# Fitting a nanobody to the loops of a bacterial amidase

How can a binder grip a surface made mostly of loops, where greasy side chains lie among charges and exposed backbone? That is the problem posed by this site on a bacterial N-acetylmuramoyl-L-alanine amidase. All structures and outcomes here are model predictions, plausible but untested by experiment.

Target: MKIGIDPGHGMANRKAGVFDPGAVHTPSHPPLFEADVVLEYGLALKERLRSGSFEVFITRQDSQTPTPLSQRAQRVKEAGSDILISLHLNASDNPAAQGVEVIYNRDNSKPLAQLIQDRLVRTTHFRDRGIKNRPELAVLKFTGPAVLIELGFISNEHDRNTLLEAEVREAINDAIVDALDEFIQSRQAIPAHMA

Starting nanobody: QVQLVESGGGSVQAGGSLRLSCAASGVISSIVLMGWFRQAPGKQREFVAAIVTVDDTTYYADSVKGRFTITRDNAKNTMYLQMDSLKPEDTAVYYCNAYTPGRKGTRDEYWGQGTQVTVSS

Folding the sequences together gives this model.
């Protein structure tokens, strides 16, 4: 089983040669970039998955590798990935907006989205924003099971500070791996030719 | 490897306007975020405004919202701060700032020399 990890934003995401920080928290100095936070989560998730017997592809491992939004799903497919996990942070002009949500496109992804959402809510105690269907998102054009995780709001002080703790990052990534294991096991439980 | 030069500071009466400029040179294609900070005598430096270079998304301190406007001229690699309805409490040295992506734990951050803004009552 091969997992494709997609840390959102970064170099050339929207325009060639231009770095896309994603959402930004500027009152702090230095500023906090979504692109940096989700890269750190993605690199840690990659190592956690590899220690668990998964093969892993990751769309970017740094801030310099060009990773156009329009090519992410295709690159994950061309790498031979079975499942796509895209990592993002949410943002709002309302600093009280908070919580975790998991976005999916296809029916094959909805059970995975729900498993991840339930485990992340239990792990973080963040507000449960539920799962959302967003078929227009380019990265979710991947034809296998695919989700985009909004880990929390960079614009919310509690979500932001919690997500920056290394122990929380570890716990979140453990929850994602446990959800993946449960999802994969459930797909293997009923052989189609025996139904 | 980025240099920032502020201009446009000066003295103005309360209610007046000023426009600050920040010209960037050097390896400017790597700039991700540009902004303005200010420091009044005897006070800590504080955030004023910022603009994201990929999409021109803007951020403002509450104290300047509705009065200050940050913009950027991509062709000239210049950022502007339009300051309207100026108040004596806006008196400070204004610093231009730029951030480029670097390795985690390493800062690639650049500052201008500062430009004085004085608002008399």

Numbering runs sequentially along each chain rather than following an antibody scheme. Mutations are always in the binder. Each step is compared with the baseline, the best design so far.

## CDR2 and its CDR3 neighbours

Problem: Binder V52 rests on target P21, and D55 forms a salt bridge with target R14. What does V52I/D55A do?

Solution: Predicted binding is much weaker. I52 reaches target V24 as well as P21, but A55 only grazes R14. The lost charge pair or the extra bulk could be responsible.

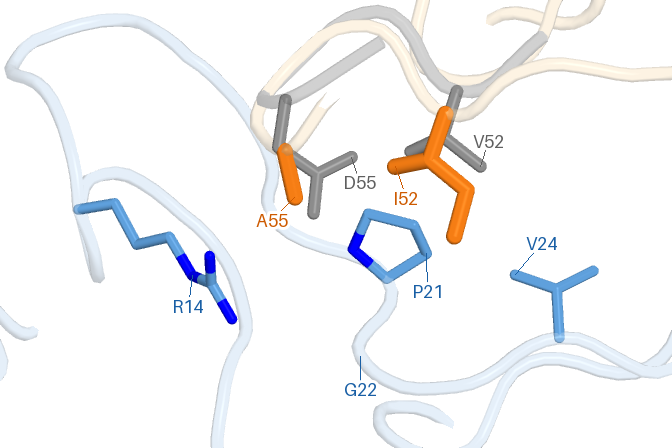
V52I/D55A near target R14, P21 and V24, with old side chains gray, new ones orange and target residues blue. In every panel, a dashed line is a polar contact in that particular model; the text follows the consensus of the predictions, so the two can differ.

Problem: Binder T57 has no steady partner, while Y99 lies against target P31. How does T57R/Y99H fare?

Solution: It is predicted to improve binding and becomes the baseline. H99 keeps the P31 contact. R57 hydrogen-bonds to the backbone of target G22, despite nearing the positive R14, and binder G102 gains a backbone hydrogen bond to target S63. These added bonds may explain the gain.

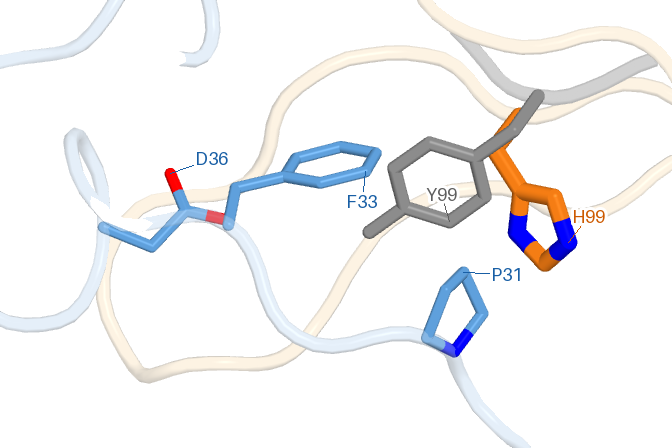
Y99H beside target P31, F33 and D36.

Problem: Binder D55 pairs with target R14, and Y59 leans on target V24. What follows from D55A/Y59W?

Solution: The variant comes out far behind in the prediction, with no reliable pose to inspect. D55A has now appeared in both setbacks, though never alone.

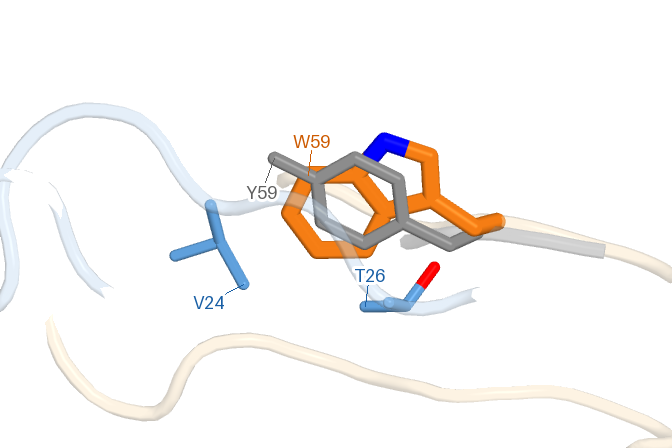
Y59W near target V24 and T26.

## CDR3 and CDR1

Problem: Binder G102 hydrogen-bonds to target S63. R107 bonds to target P31's backbone, packs against F33 and pairs with D36. What about G102S/R107V?

Solution: Predicted affinity decreases. S102 keeps the backbone bond, but V107 merely brushes target P30 and D36. Valine offers neither arginine's reach nor its charge, which probably accounts for the loss.

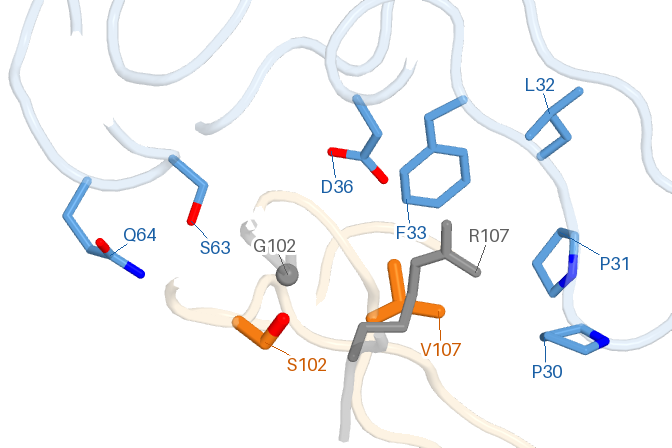
G102S/R107V among target P31, F33, D36 and S63.

Problem: Binder L33 nestles against target T26, P31 and F33, and E109 hydrogen-bonds to target H29. Where does L33R/E109D lead?

Solution: It is predicted to impair binding severely, and the model finds no dependable pose. Forcing a charge into a largely nonpolar patch is a plausible cause, though the shortened acid may contribute.

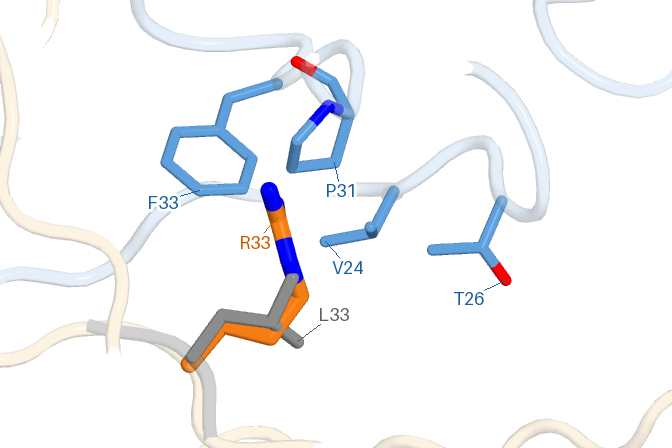
L33R overlaid on the earlier pose, near target T26, P31 and F33.

## The CDR2 turn and its base

Problem: Binder V54 contacts target R14 and V18, while K104 has no lasting contact. What is the effect of V54G/K104R?

Solution: Predicted binding is stronger, and both mutations are carried forward. G54 only skims V18, R104 lightly touches target E40, and D55 loses its salt bridge to R14. Binder R57 is also no longer close to R14, so relief of that repulsion, or a more flexible turn, may help.

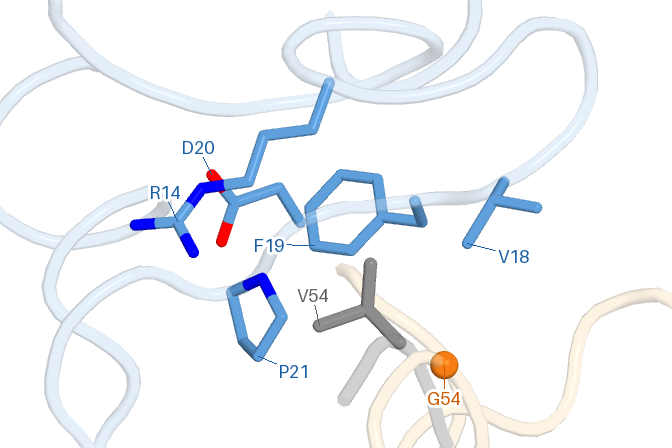
V54G near target R14, V18 and D20.

Problem: Binder A50 and G54 lightly touch target T26 and V18, respectively. What happens with A50Q/G54V?

Solution: Predicted affinity decreases sharply. The nanobody docks differently, with Q50 bonded to target F19's backbone and V54 on target P30, P31 and F33. Valine occupied position 54 in the original pose, so the bulkier Q50 is the likelier cause.

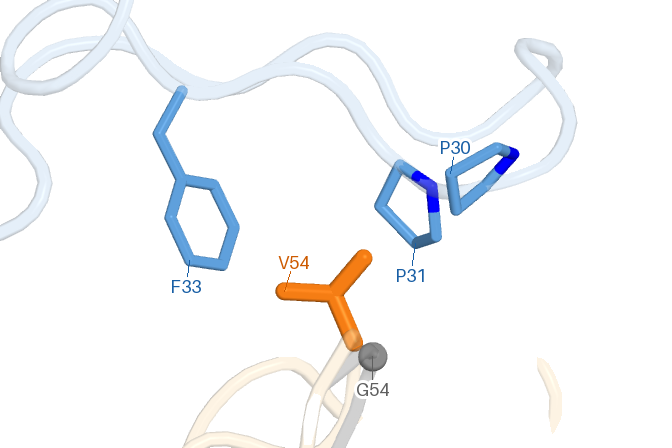
G54V near target P30, P31 and F33, with the old binder overlaid on the new pose.

Problem: Binder A50 sits at the edge of target T26, and R104 grazes target E40. How does A50L/R104V compare?

Solution: It comes out far behind in the prediction. L50 packs against T26 and target P31, V104 finds no stable partner, and binder V32 loses target P21. A larger residue at 50 may wedge the surfaces apart.

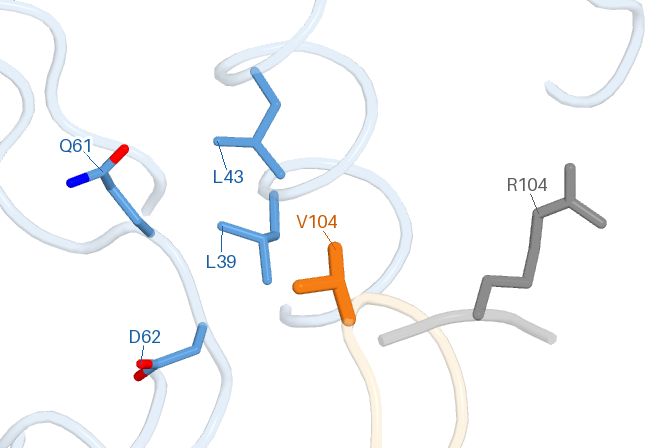
R104V near target L39, L43, Q61 and D62, with the old binder overlaid on the new pose.

## Around target F19

Problem: Binder P101 lies on target F19 and S63, and E109 hydrogen-bonds to target H29. What comes of P101I/E109S?

Solution: Predicted affinity increases, making this the new baseline. I101 keeps both partners, S109 barely reaches H29, and binder R57 gains a salt bridge to target D20. Isoleucine may fit the F19 ring better, but neither mutation is tested alone.

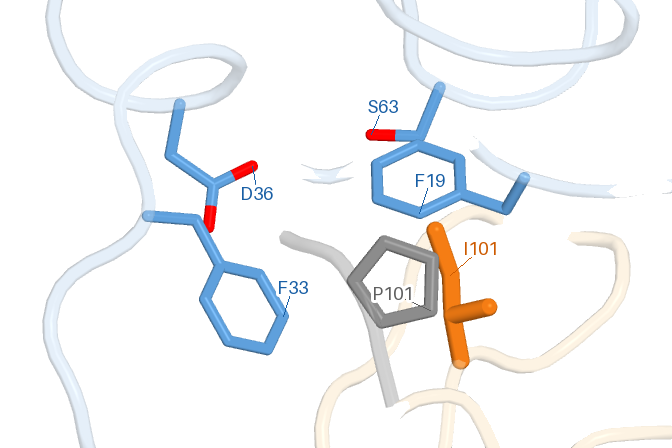
P101I beside target F19 and S63.

Problem: Binder V32 fits among target F19, P21 and F33, while G102 skims target Q64. What does V32L/G102E change?

Solution: Predicted binding is far weaker. L32 loses P21, E102 gains nothing, and R57 parts from target D20. Leucine may be the wrong shape here, or the CDR3 loop may need glycine's flexibility.

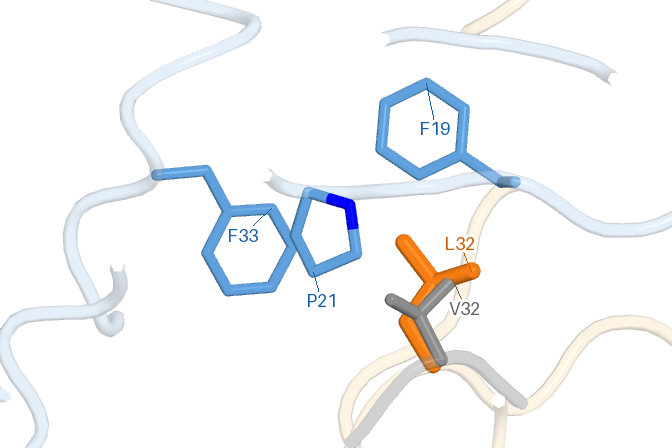
V32L among target F19, P21 and F33.

## Along the rim

Problem: Binder R57 engages target D20 and the G22 backbone, and R104 grazes target Q64. What results from R57Y/R104E?

Solution: Predicted binding is essentially unchanged, and the baseline stays. Y57 only brushes target D93, and E104 still grazes Q64. R57's bonds seem dispensable, unless the mutations offset each other.

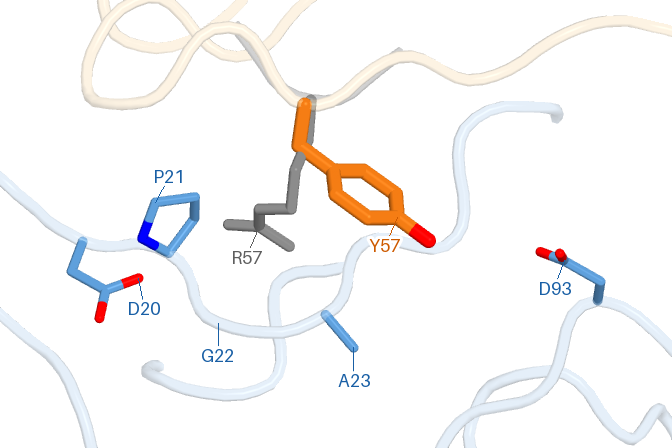
R57Y near target D20, G22 and D93.

Problem: Binder Y59 covers target V24 and T26 and bonds to V24's backbone. R103's backbone bonds to target Q64. How does Y59L/R103Q do?

Solution: The two designs come out about level in the prediction, so the baseline is kept. Both hydrogen bonds give way to faint contacts, suggesting that they add little, perhaps because water can replace them.

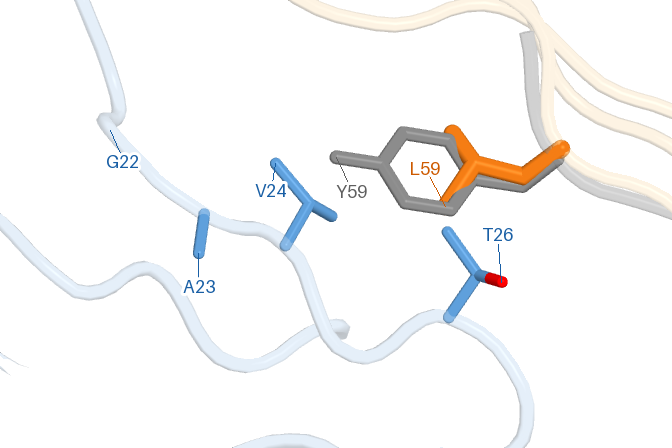
Y59L beside target V24 and T26.

## The proline patches and CDR3

Problem: Binder V52 sits on target P21, and G105 lightly touches target S63 and Q64. What about V52L/G105A?

Solution: The pair is predicted to impair binding. L52 stays on P21, A105 meets target D36, and binder R104 gains a backbone bond to S63, while R57 loses target D20. The added bulk may nudge the loops out of place.

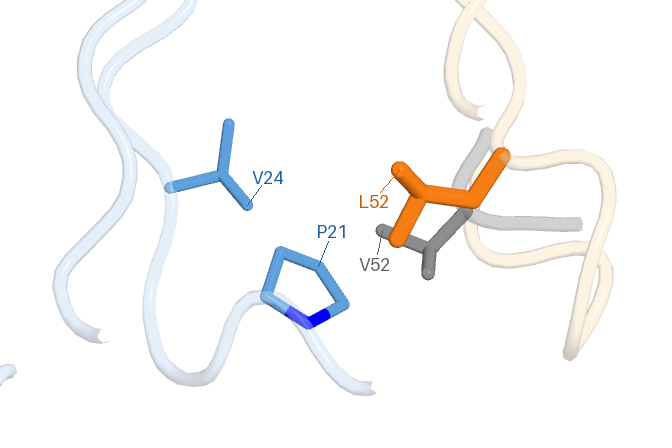
V52L near target P21 and V24.

Problem: Binder L33 packs against target P31 and F33, and S109 grazes target H29. What follows from L33A/S109P?

Solution: Predicted affinity decreases steeply. A33 scarcely reaches F33, and P109 has no steady contact. New contacts form elsewhere, but binder V32, A50 and R57 lose target P21, T26 and D20, respectively. Alanine probably leaves a gap, and proline may distort CDR3.

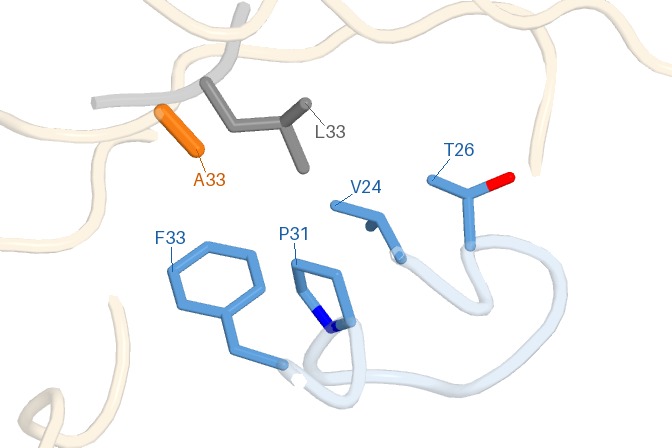
L33A near target P31 and F33.

Problem: Binder V52 contacts target P21, and G54 skims target V18. What does V52P/G54R do?

Solution: Predicted binding is much weaker, with no trustworthy pose. Contacts cannot explain this, though adding proline while removing glycine could reshape CDR2.

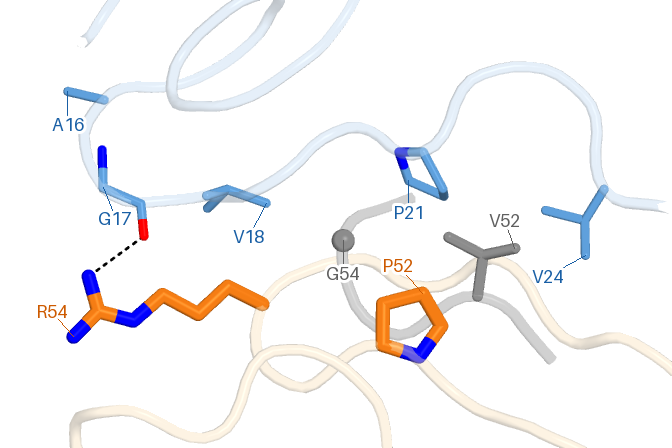
V52P/G54R near target V18, P21 and V24.

Problem: Binder N97 barely meets target H29, and R103's backbone bonds to target Q64. How does N97Q/R103N fare?

Solution: It comes out behind in the prediction. Q97 has no steady contact, N103 loses the bond, and R57 releases target D20. Both bonds disappear without apparent cost in other variants, so the contacts leave this result unexplained.

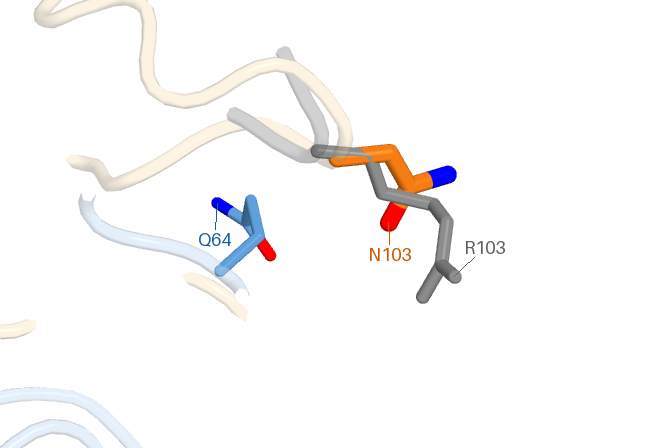
R103N beside target Q64.

## What this target wants

The best design carries V54G/T57R/Y99H/P101I/K104R/E109S. It has a confidently modelled interface and comes out far ahead of the start in the prediction.

Final nanobody: QVQLVESGGGSVQAGGSLRLSCAASGVISSIVLMGWFRQAPGKQREFVAAIVTGDDRTYYADSVKGRFTITRDNAKNTMYLQMDSLKPEDTAVYYCNAHTIGRRGTRDSYWGQGTQVTVSS

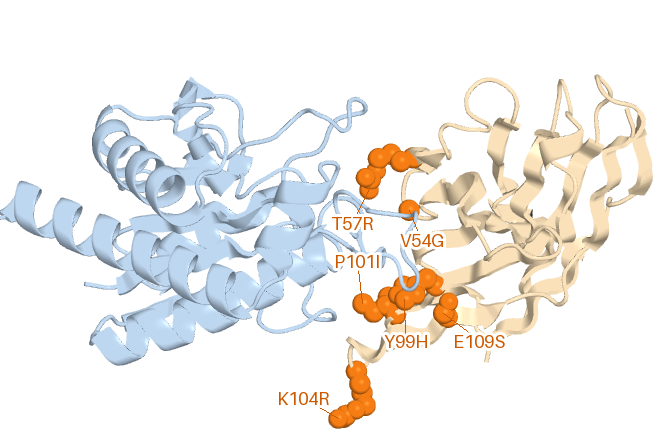
The final complex, with the target pale blue, the binder pale orange and side chains changed from the start as orange spheres.

The predictions favor a closely fitted nonpolar core: binder V32, L33, V52 and I101 against target F19, P21, P31 and F33, with the H99 ring on P31. Alongside it, the framework's F47 covers target T26 and P27, and W111 meets target H29.

They also favor small residues at binder positions 50 and 54, and a long, positive side chain at 107 facing target D36. Positions 57, 59, 103 and 104 appear more forgiving. D55 is ambiguous, since variants lacking it fare badly, yet it ends up near the like-charged target D20.

Because mutations come in pairs, each lesson is an inference. Still, the predictions argue against extra bulk at binder positions 32, 50 and 52, a charge or cavity at 33, and proline at 52 or 109.